# Varying a minibinder against a bacterial STAS domain

The target is a bacterial STAS domain-containing protein.

Target sequence: MTAALTWEKQGETLALNGELDRDTLLSFWNARQQQMSAVQTVDVSGLSHVDSAGLAMLVRLRGERPEAPFVLSGVSANLQMLMSLYGVEFEFSQNA

Starting minibinder: SREEEYREQFRKIKAALGAPDLTKDILKELLRIAENISSDPSISKQIRSDAEGVRFIIITLINE

The predicted pose of the binder on its target:
């Protein structure tokens, strides 16, 4: 049995835990319209694995919220590398 | 090179998925591109696998 994706919403933070990939993303994907309501931060520090499908999911989540974009927190080196490889940019924070 | 061309196509797909005005006609075009990449034996298995993952997301959006 492949590790599952789980999530927890606390206030305006949605934490993703486990693996986010082609084999695990569907349950969150089907629930995303309700789960992303009022979310301002997606905490990905609990993700042990992300593939290209998982990244595409994150990109589409942002595209669905053009007036209230979320930031990612806890981005791993592996996820940062995947984003760079496919030219994806998320706002992590605006450091001055 | 062929891999550089596909990287640009992936960037285009990802940019389109991030746009708020995504339509089913656009999704069908993106699907064709992802299928071309995933079926090309001249590129690395990793790039083909990545295209299959993107294809999966596009199909779920078309079927909504």
């Amino acid at each position: 049995m492949t590790a599952a994706l789980t999530w927890e919403k606390q206030g305006e933070t949605l934490a993703l835990n486990g693996e986010l990939d082609r084999d695990t993303l569907l349950s969150f994907w089907n629930a995303r319209q309700q789960q992303m309501s009022a979310v301002q931060t997606v905490d990905v520090s609990g993700l042990s694995h992300v593939d290209s499908a998982g990244l595409a999911m994150l990109v589409r989540l942002r595209g669905e919220r053009p007036e209230a974009p979320f930031v990612l927190s806890g981005v791993s080196a592996n996820l940062q590398m995947l984003m760079s490889l496919y030219g994806v940019e998320f706002e992590f924070s605006q450091n001055a | 090179s062929r891999e550089e061309e596909y990287r640009e196509q992936f960037r285009k797909i990802k940019a389109a998925l991030g746009a708020p005005d995504l339509t089913k006609d656009i999704l069908k075009e993106l699907l064709r591109i992802a299928e071309n990449i995933s079926s090309d034996p001249s590129i690395s298995k990793q790039i083909r696998s990545d295209a299959e993952g993107v294809r999966f997301i596009i199909i779920t959006l078309i079927n909504e």

The structures and binding effects described here, however plausible, are computed predictions and not measurements.

## The end of helix 1 and its loop

Would ordering L17I give a better binder than the starting design, our first baseline? No, the prediction is for a far worse one. The binder's L17, in helix 1, makes a backbone hydrogen bond to the target's R60. With isoleucine, the binder cannot be placed reliably on the target, so there are no new contacts to explain the drop.

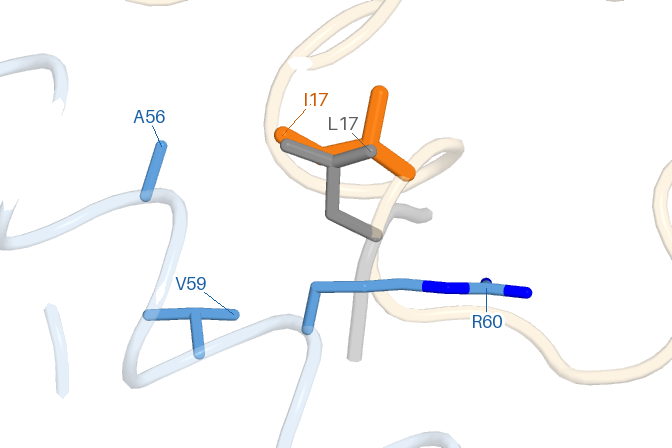
L17I beside target A56, V59 and R60, with the old side chain in gray, the new one in orange and target residues in blue. Each close-up shows one of several predicted models, with close polar atoms joined by dashes; a bond that most other predictions lack is treated as absent in the text.

Is G18N+P20N an improvement or a regression? A large regression in predicted binding. The binder's G18 grazes target V59 and G63, while its P20, in the following loop, rests against target P66. The variant has no trustworthy bound structure. Replacing glycine and proline may disturb the turn out of helix 1, but neither substitution can be blamed alone.

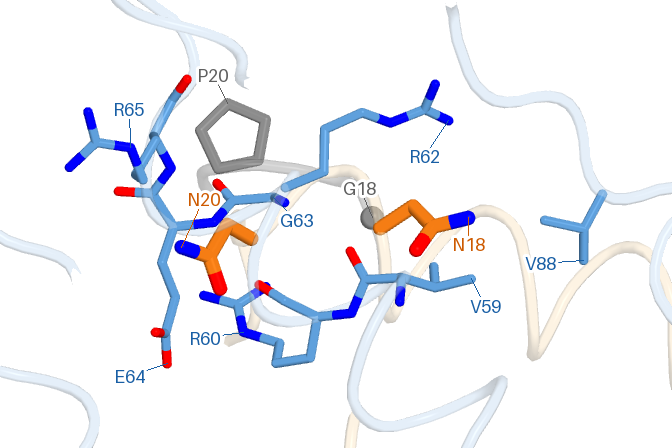
G18N+P20N laid onto the earlier design's pose, near target V59, R60, R62 and G63.

## The middle of helix 3

Does I57F reduce the binder's affinity for the target? No, it raises the predicted affinity greatly. The binder's I57 sits among target L25, W29, A53, A56 and M57, a largely hydrophobic patch. Phenylalanine keeps these partners except A53 and also reaches target R60, suggesting that the larger ring fills the space better.

Elsewhere, binder S49 gains a backbone hydrogen bond to target R22, and binder V54 and F56 meet target S52 and L26, respectively. The binder loses hydrogen bonds from K14 and T60 and a salt bridge from E52, yet comes out well ahead. I57F joins the baseline.

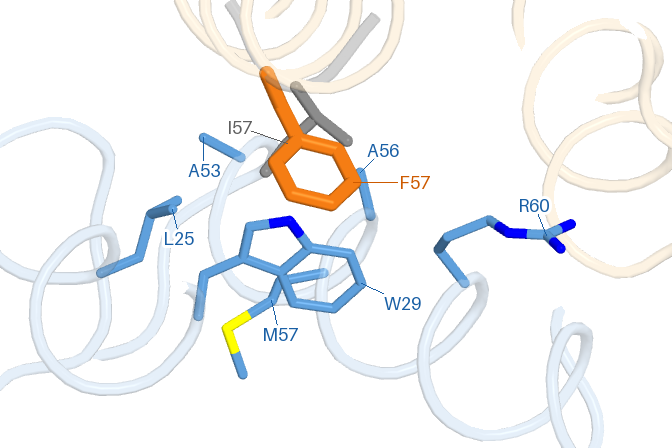
I57F among target L25, W29, A53, A56, M57 and R60.

Would F57E make a better binder than this new baseline? No, it is predicted to be far worse. No dependable complex emerges once the ring lying against target L25, W29 and M57 is gone. Glutamate probably costs twice, giving up hydrophobic contact and bringing a charge into a spot where it would have to shed water.

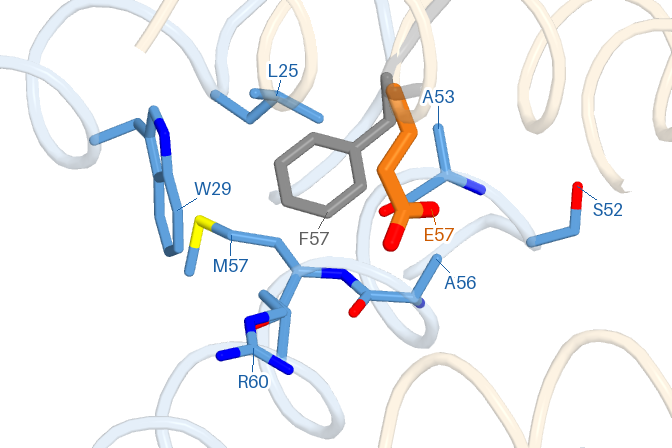
F57E laid onto the earlier design's pose, near target L25, W29, M57 and R60.

## The face of helix 1

Is F10I a step forward or back for binding? Neither, as it is predicted to perform on par. The binder's F10 leans on target Y86, whereas the smaller isoleucine makes no lasting target contact. Other contacts shift, with binder R11 reaching target G87 and binder D50 settling against target Y86, which may compensate. The baseline keeps F10.

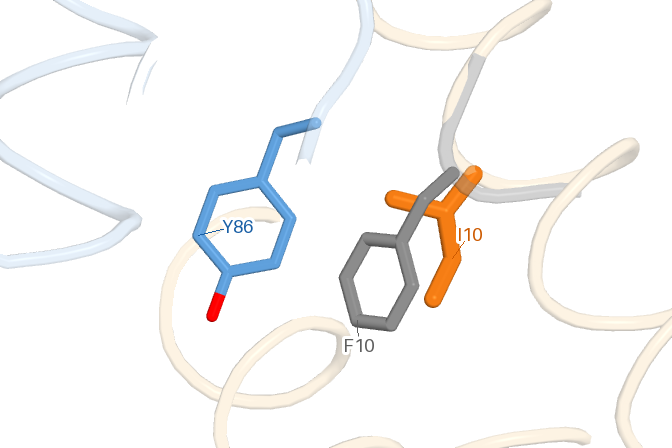
F10I next to target Y86.

Does K14L weaken binding? No, the modelled affinity rises. In the baseline, binder K14 touches only target V88. Leucine keeps that contact and adds target A56 and Y86, while binder R11 and D50 also close in on that tyrosine. This mostly nonpolar surface seems to suit a hydrocarbon side chain better than a charged one. K14L is carried forward.

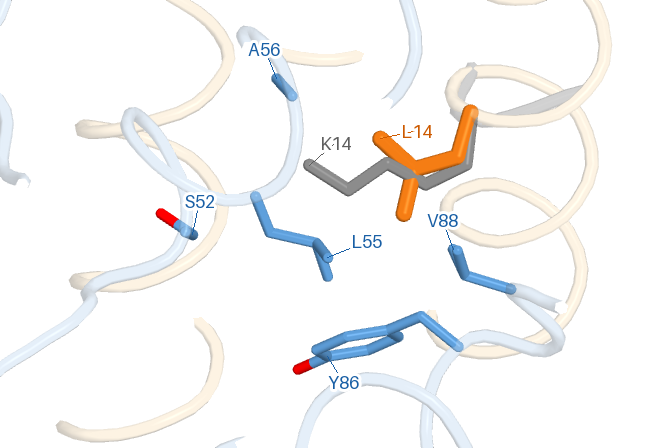
K14L with target S52, L55, A56, Y86 and V88.

## Around the target's R60

Would ordering L61D get us a better binder? No, a worse one is predicted. The binder's L61, late in helix 3, lies against target W29 and R60. Aspartate trades that packing for a salt bridge with the arginine, but also sits near the target's negatively charged E64. Repulsion and the lost tryptophan contact plausibly outweigh the new ion pair.

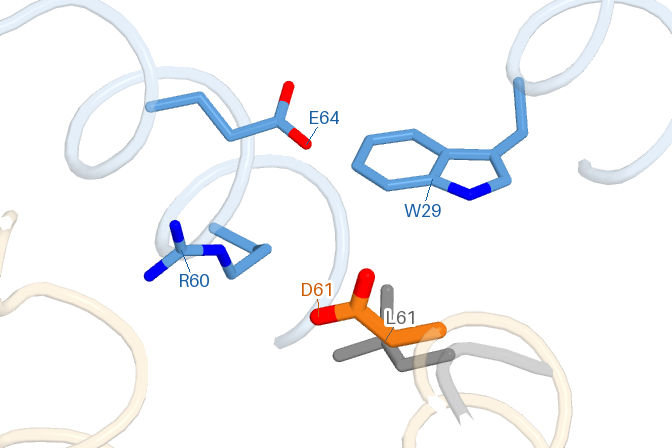
L61D near target W29, R60 and E64.

Is L17Y+S49H an improvement or a regression on the baseline? A regression in computed binding. Binder Y17 retains the backbone hydrogen bond to target R60 and adds packing with target A56, V59 and R60. In helix 3, binder H49 keeps the backbone bond to target R22 and adds further hydrogen bonding and packing there. Meanwhile, binder V54 and T60 lose touch with target S52 and L26. These contacts do not clearly explain the decline, and either substitution could be responsible.

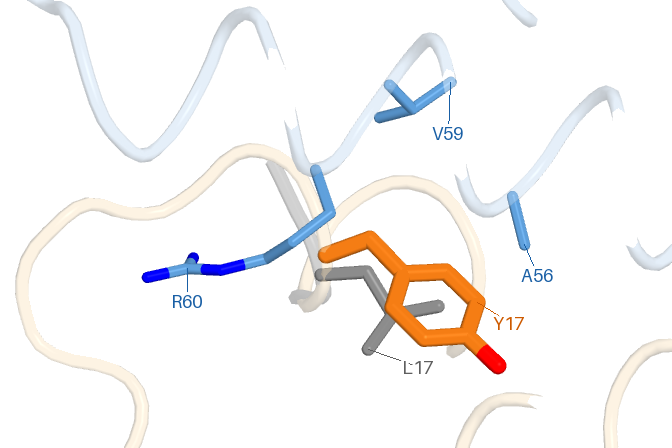
L17Y beside target A56, V59 and R60.

Does L61V reduce affinity? No, it leaves the predicted affinity about as it is. The shorter valine still meets target W29 but no longer reaches R60. Alongside the aspartate result, this suggests that nonpolar contact with the tryptophan matters more here than contact with the arginine. The baseline keeps L61.

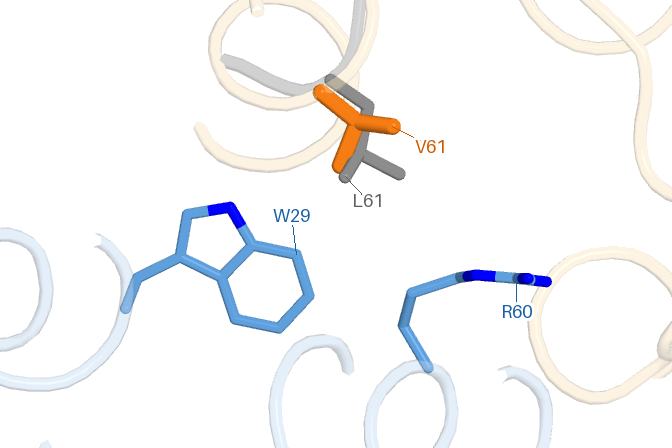
L61V with target W29 and R60.

Would A19I be a better binder to order? No, it is expected to be equivalent. This binder loop position hydrogen-bonds to target R60 through the backbone, which works with either side chain. Binder L17 picks up a contact with target A56 to no evident benefit, and the substitution is set aside.

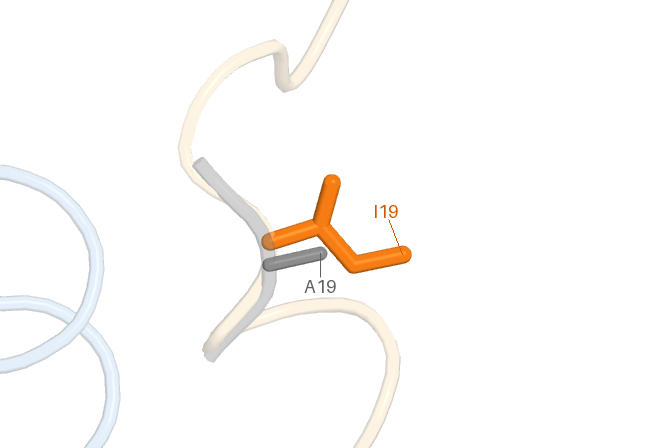
A19I, with no target residue close enough to be drawn.

## Around the target's Y86

Is F10I+I47L a gain or a loss for binding? A predicted gain. This time binder I10 holds the contact that phenylalanine made with target Y86. In helix 3, binder I47 had no steady partner on the target, while L47 just brushes the same tyrosine. Binder R7 joins them, although binder D50 and V54 lose their packing against target S52.

F10I alone was neutral on an earlier baseline, and I47L has no round of its own, so the credit belongs to the pair. Together they may form a better cradle for the tyrosine ring. Both enter the baseline.

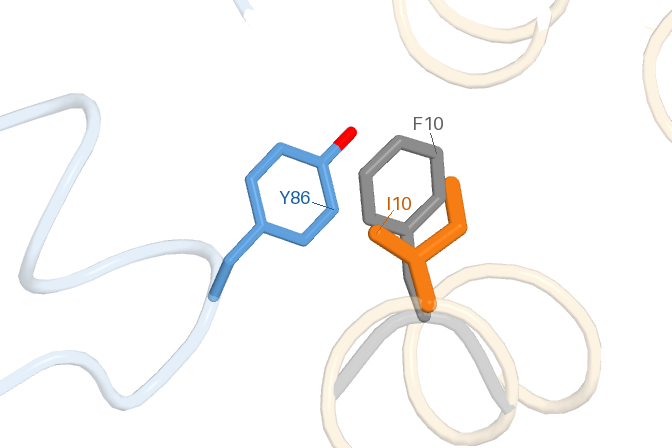
F10I beside target Y86.

Does L14F+S49V cost any affinity? No, the computed affinity stays about level. Binder F14 keeps leucine's partners, target A56, Y86 and V88, and extends to L55 and V59. Binder V49 gives up serine's hydrogen bonds to target R22 and only skims target S52, while binder E52 forms a salt bridge with that arginine. Gains and losses may cancel, or both substitutions may matter little. Neither is kept.

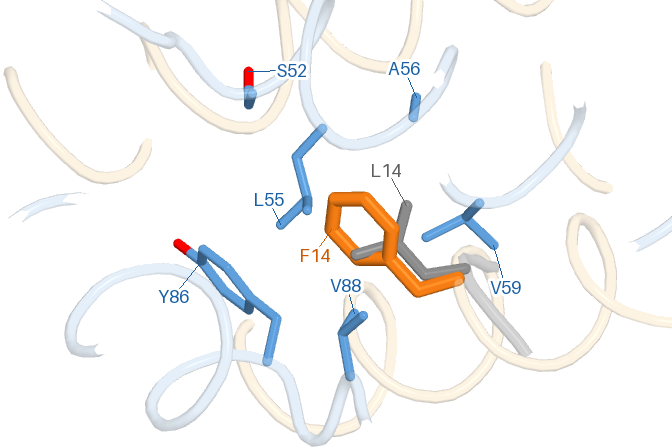
L14F among target L55, A56, V59, Y86 and V88.

## The binder's C-terminus, helix 2 and first loop

Would ordering E35N+E64D improve on what we have? No, the prediction is for an equivalent binder. Position 35, in binder helix 2, has no stable target contact before or after. The binder's terminal E64 hydrogen-bonds to target W29 and forms a salt bridge with target R32, and the shorter aspartate keeps only the bridge. Binder E52 also pairs with target R22, perhaps offsetting the lost bond. The baseline stands.

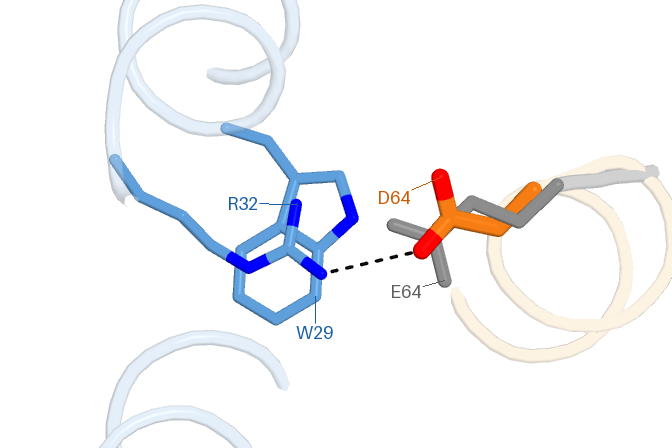
The binder's E64D near target W29 and R32.

Is A19Y an improvement or a regression? Neither, with modelled binding on par with the baseline. Tyrosine preserves the backbone hydrogen bond to target R60 and adds no contact, just as isoleucine did. The side chain probably points away from the target, and alanine stays.

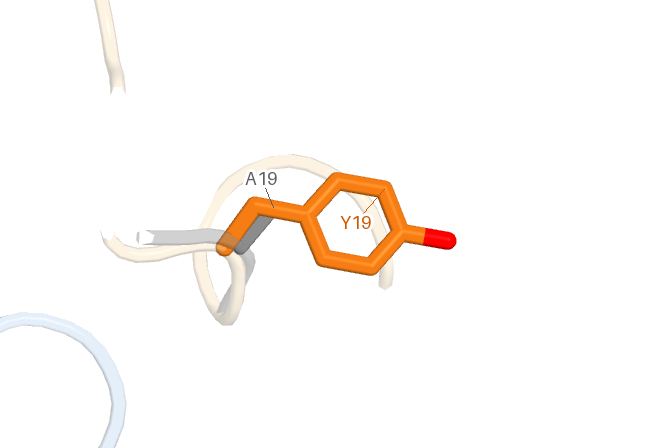
A19Y, with no target residue near enough to appear.

Does the binder substitution E64Q lower affinity? No, predicted affinity is essentially unchanged. Glutamine cannot form glutamate's salt bridge, but it hydrogen-bonds to both W29 and R32 on the target. A neutral polar group apparently serves as well as a charge here. The baseline retains glutamate.

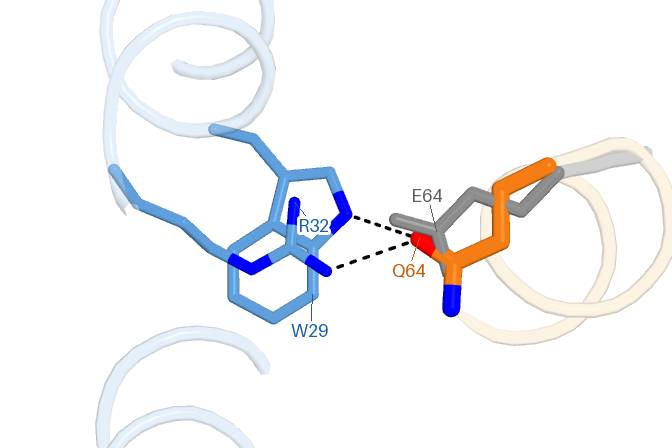
The binder's E64Q with target W29 and R32.

## Along the target helix from S52 to G63

Would G18L give us a better binder? No, a comparable one is predicted. Glycine only skirts target V59, R60 and G63, while leucine lies against target V59 and R62. Binder L17 gains contact with target A56, but the binder's E64 also comes near the like-charged target E64. There seems to be room for a side chain here with no net reward, so glycine remains.

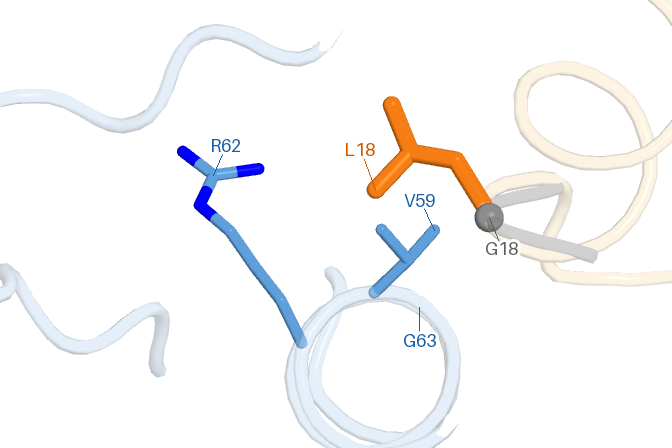
G18L near target V59, R62 and G63.

Does L14I move binding forward or back? Neither, according to the prediction. Isoleucine keeps target Y86 but exchanges A56 and V88 for V59, and binder D50 regains its packing with target S52. Hydrophobic character appears to count for more than exact shape at this position. Leucine stays.

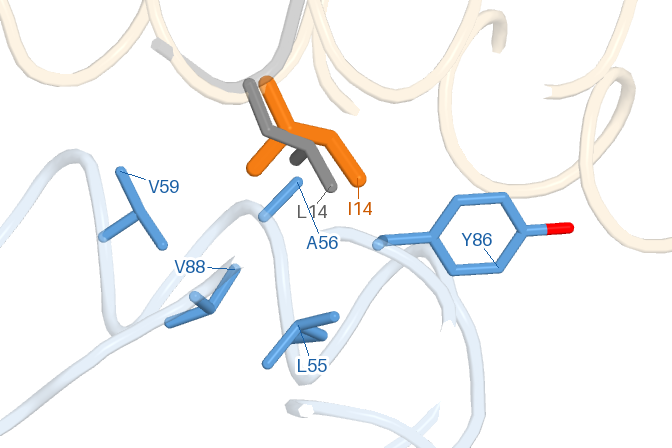
L14I among target L55, A56, V59, Y86 and V88.

Does L17I+T60V reduce the binder's affinity? No, the expected affinity is about the same. Binder I17 keeps the backbone hydrogen bond to target R60 and also rests against that residue. Binder V60 touches target L26, as the similarly shaped threonine did. At target R22, a salt bridge from binder E52 replaces the hydrogen bonds from binder S49.

L17I alone was predicted to be far worse in the first round. The substitutions adopted since then may cushion it, or T60V may compensate, but this round cannot tell which. The pair is not kept.

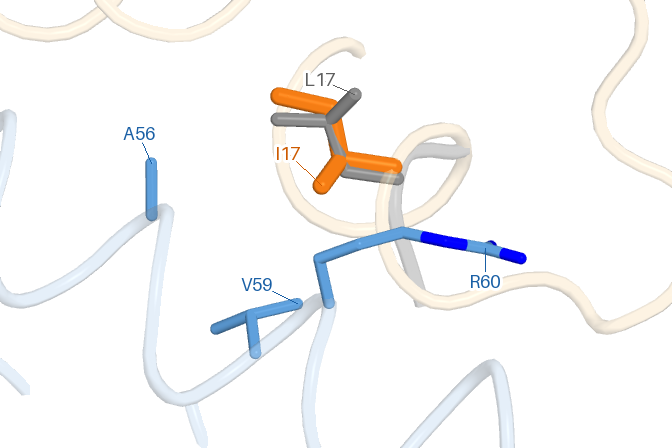
L17I next to target A56, V59 and R60.

Would ordering G53Q deliver a better binder? No, it is modelled as an equivalent one. The binder's G53, in helix 3, makes only glancing contact with target R22, S52 and A53. Glutamine fits against target D51, S52 and A53 and hydrogen-bonds to the backbone of S52. However, binder S49 loses its hydrogen bonds to target R22, which pairs with binder E52 instead. The polar network seems rearranged without net gain, and glycine stays.

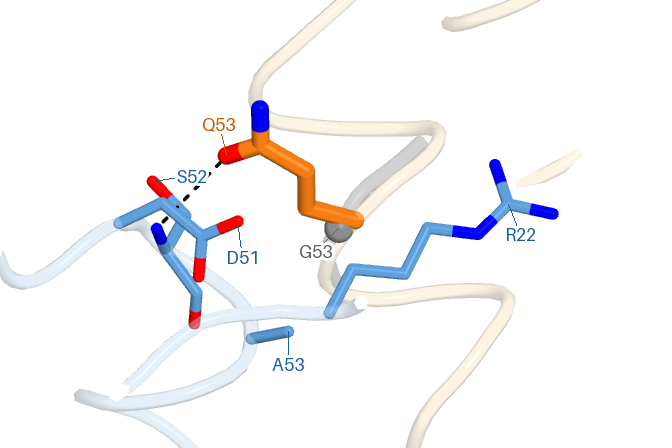
G53Q with target R22, D51, S52 and A53.

## The whole interface

The best design overall carries F10I+K14L+I47L+I57F. It is predicted to bind far better than the start, and its interface is modelled with confidence.

Final sequence: SREEEYREQIRKILAALGAPDLTKDILKELLRIAENISSDPSISKQLRSDAEGVRFFIITLINE

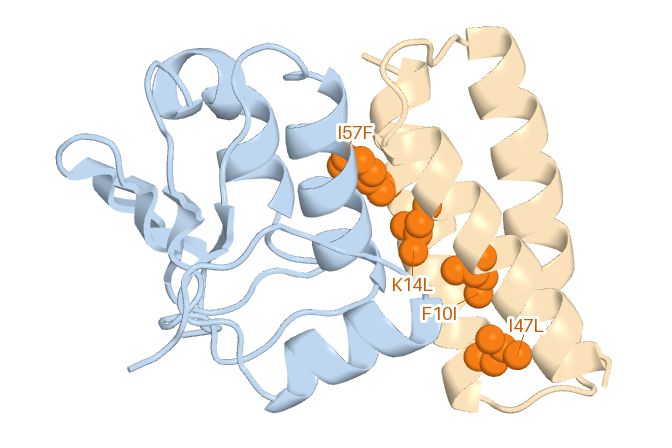
The final complex, with the target in pale blue, the binder in pale orange and side chains that differ from the start as orange spheres.

Above all, the predictions favor a large hydrophobic side chain at binder position 57, where phenylalanine meets target L25, W29, A56, M57 and R60. Binder F56 covers neighboring surface, and position 61 does well with leucine or valine against target W29.

They also favor nonpolar packing around target Y86. Leucine beats lysine at binder position 14, isoleucine does about as well as leucine, and the binder's I10 and L47 help as a pair.

The best design has backbone hydrogen bonds from binder positions 17 and 19 to target R60, and polar links from binder S49 and D50 to target R22, S52 and Y86. Binder position 19 accepts small or bulky side chains, and position 64 accepts an acid or an amide.

The predictions argue against acidic residues at binder positions 57 and 61, even where a salt bridge is on offer. They also call for care at binder positions 17, 18 and 20, where some variants are tolerated and others lose a reliable bound structure. Extra contacts at the rim bring no predicted gain in themselves, and the improvements come with better-matched hydrophobic side chains around the target's W29 and Y86.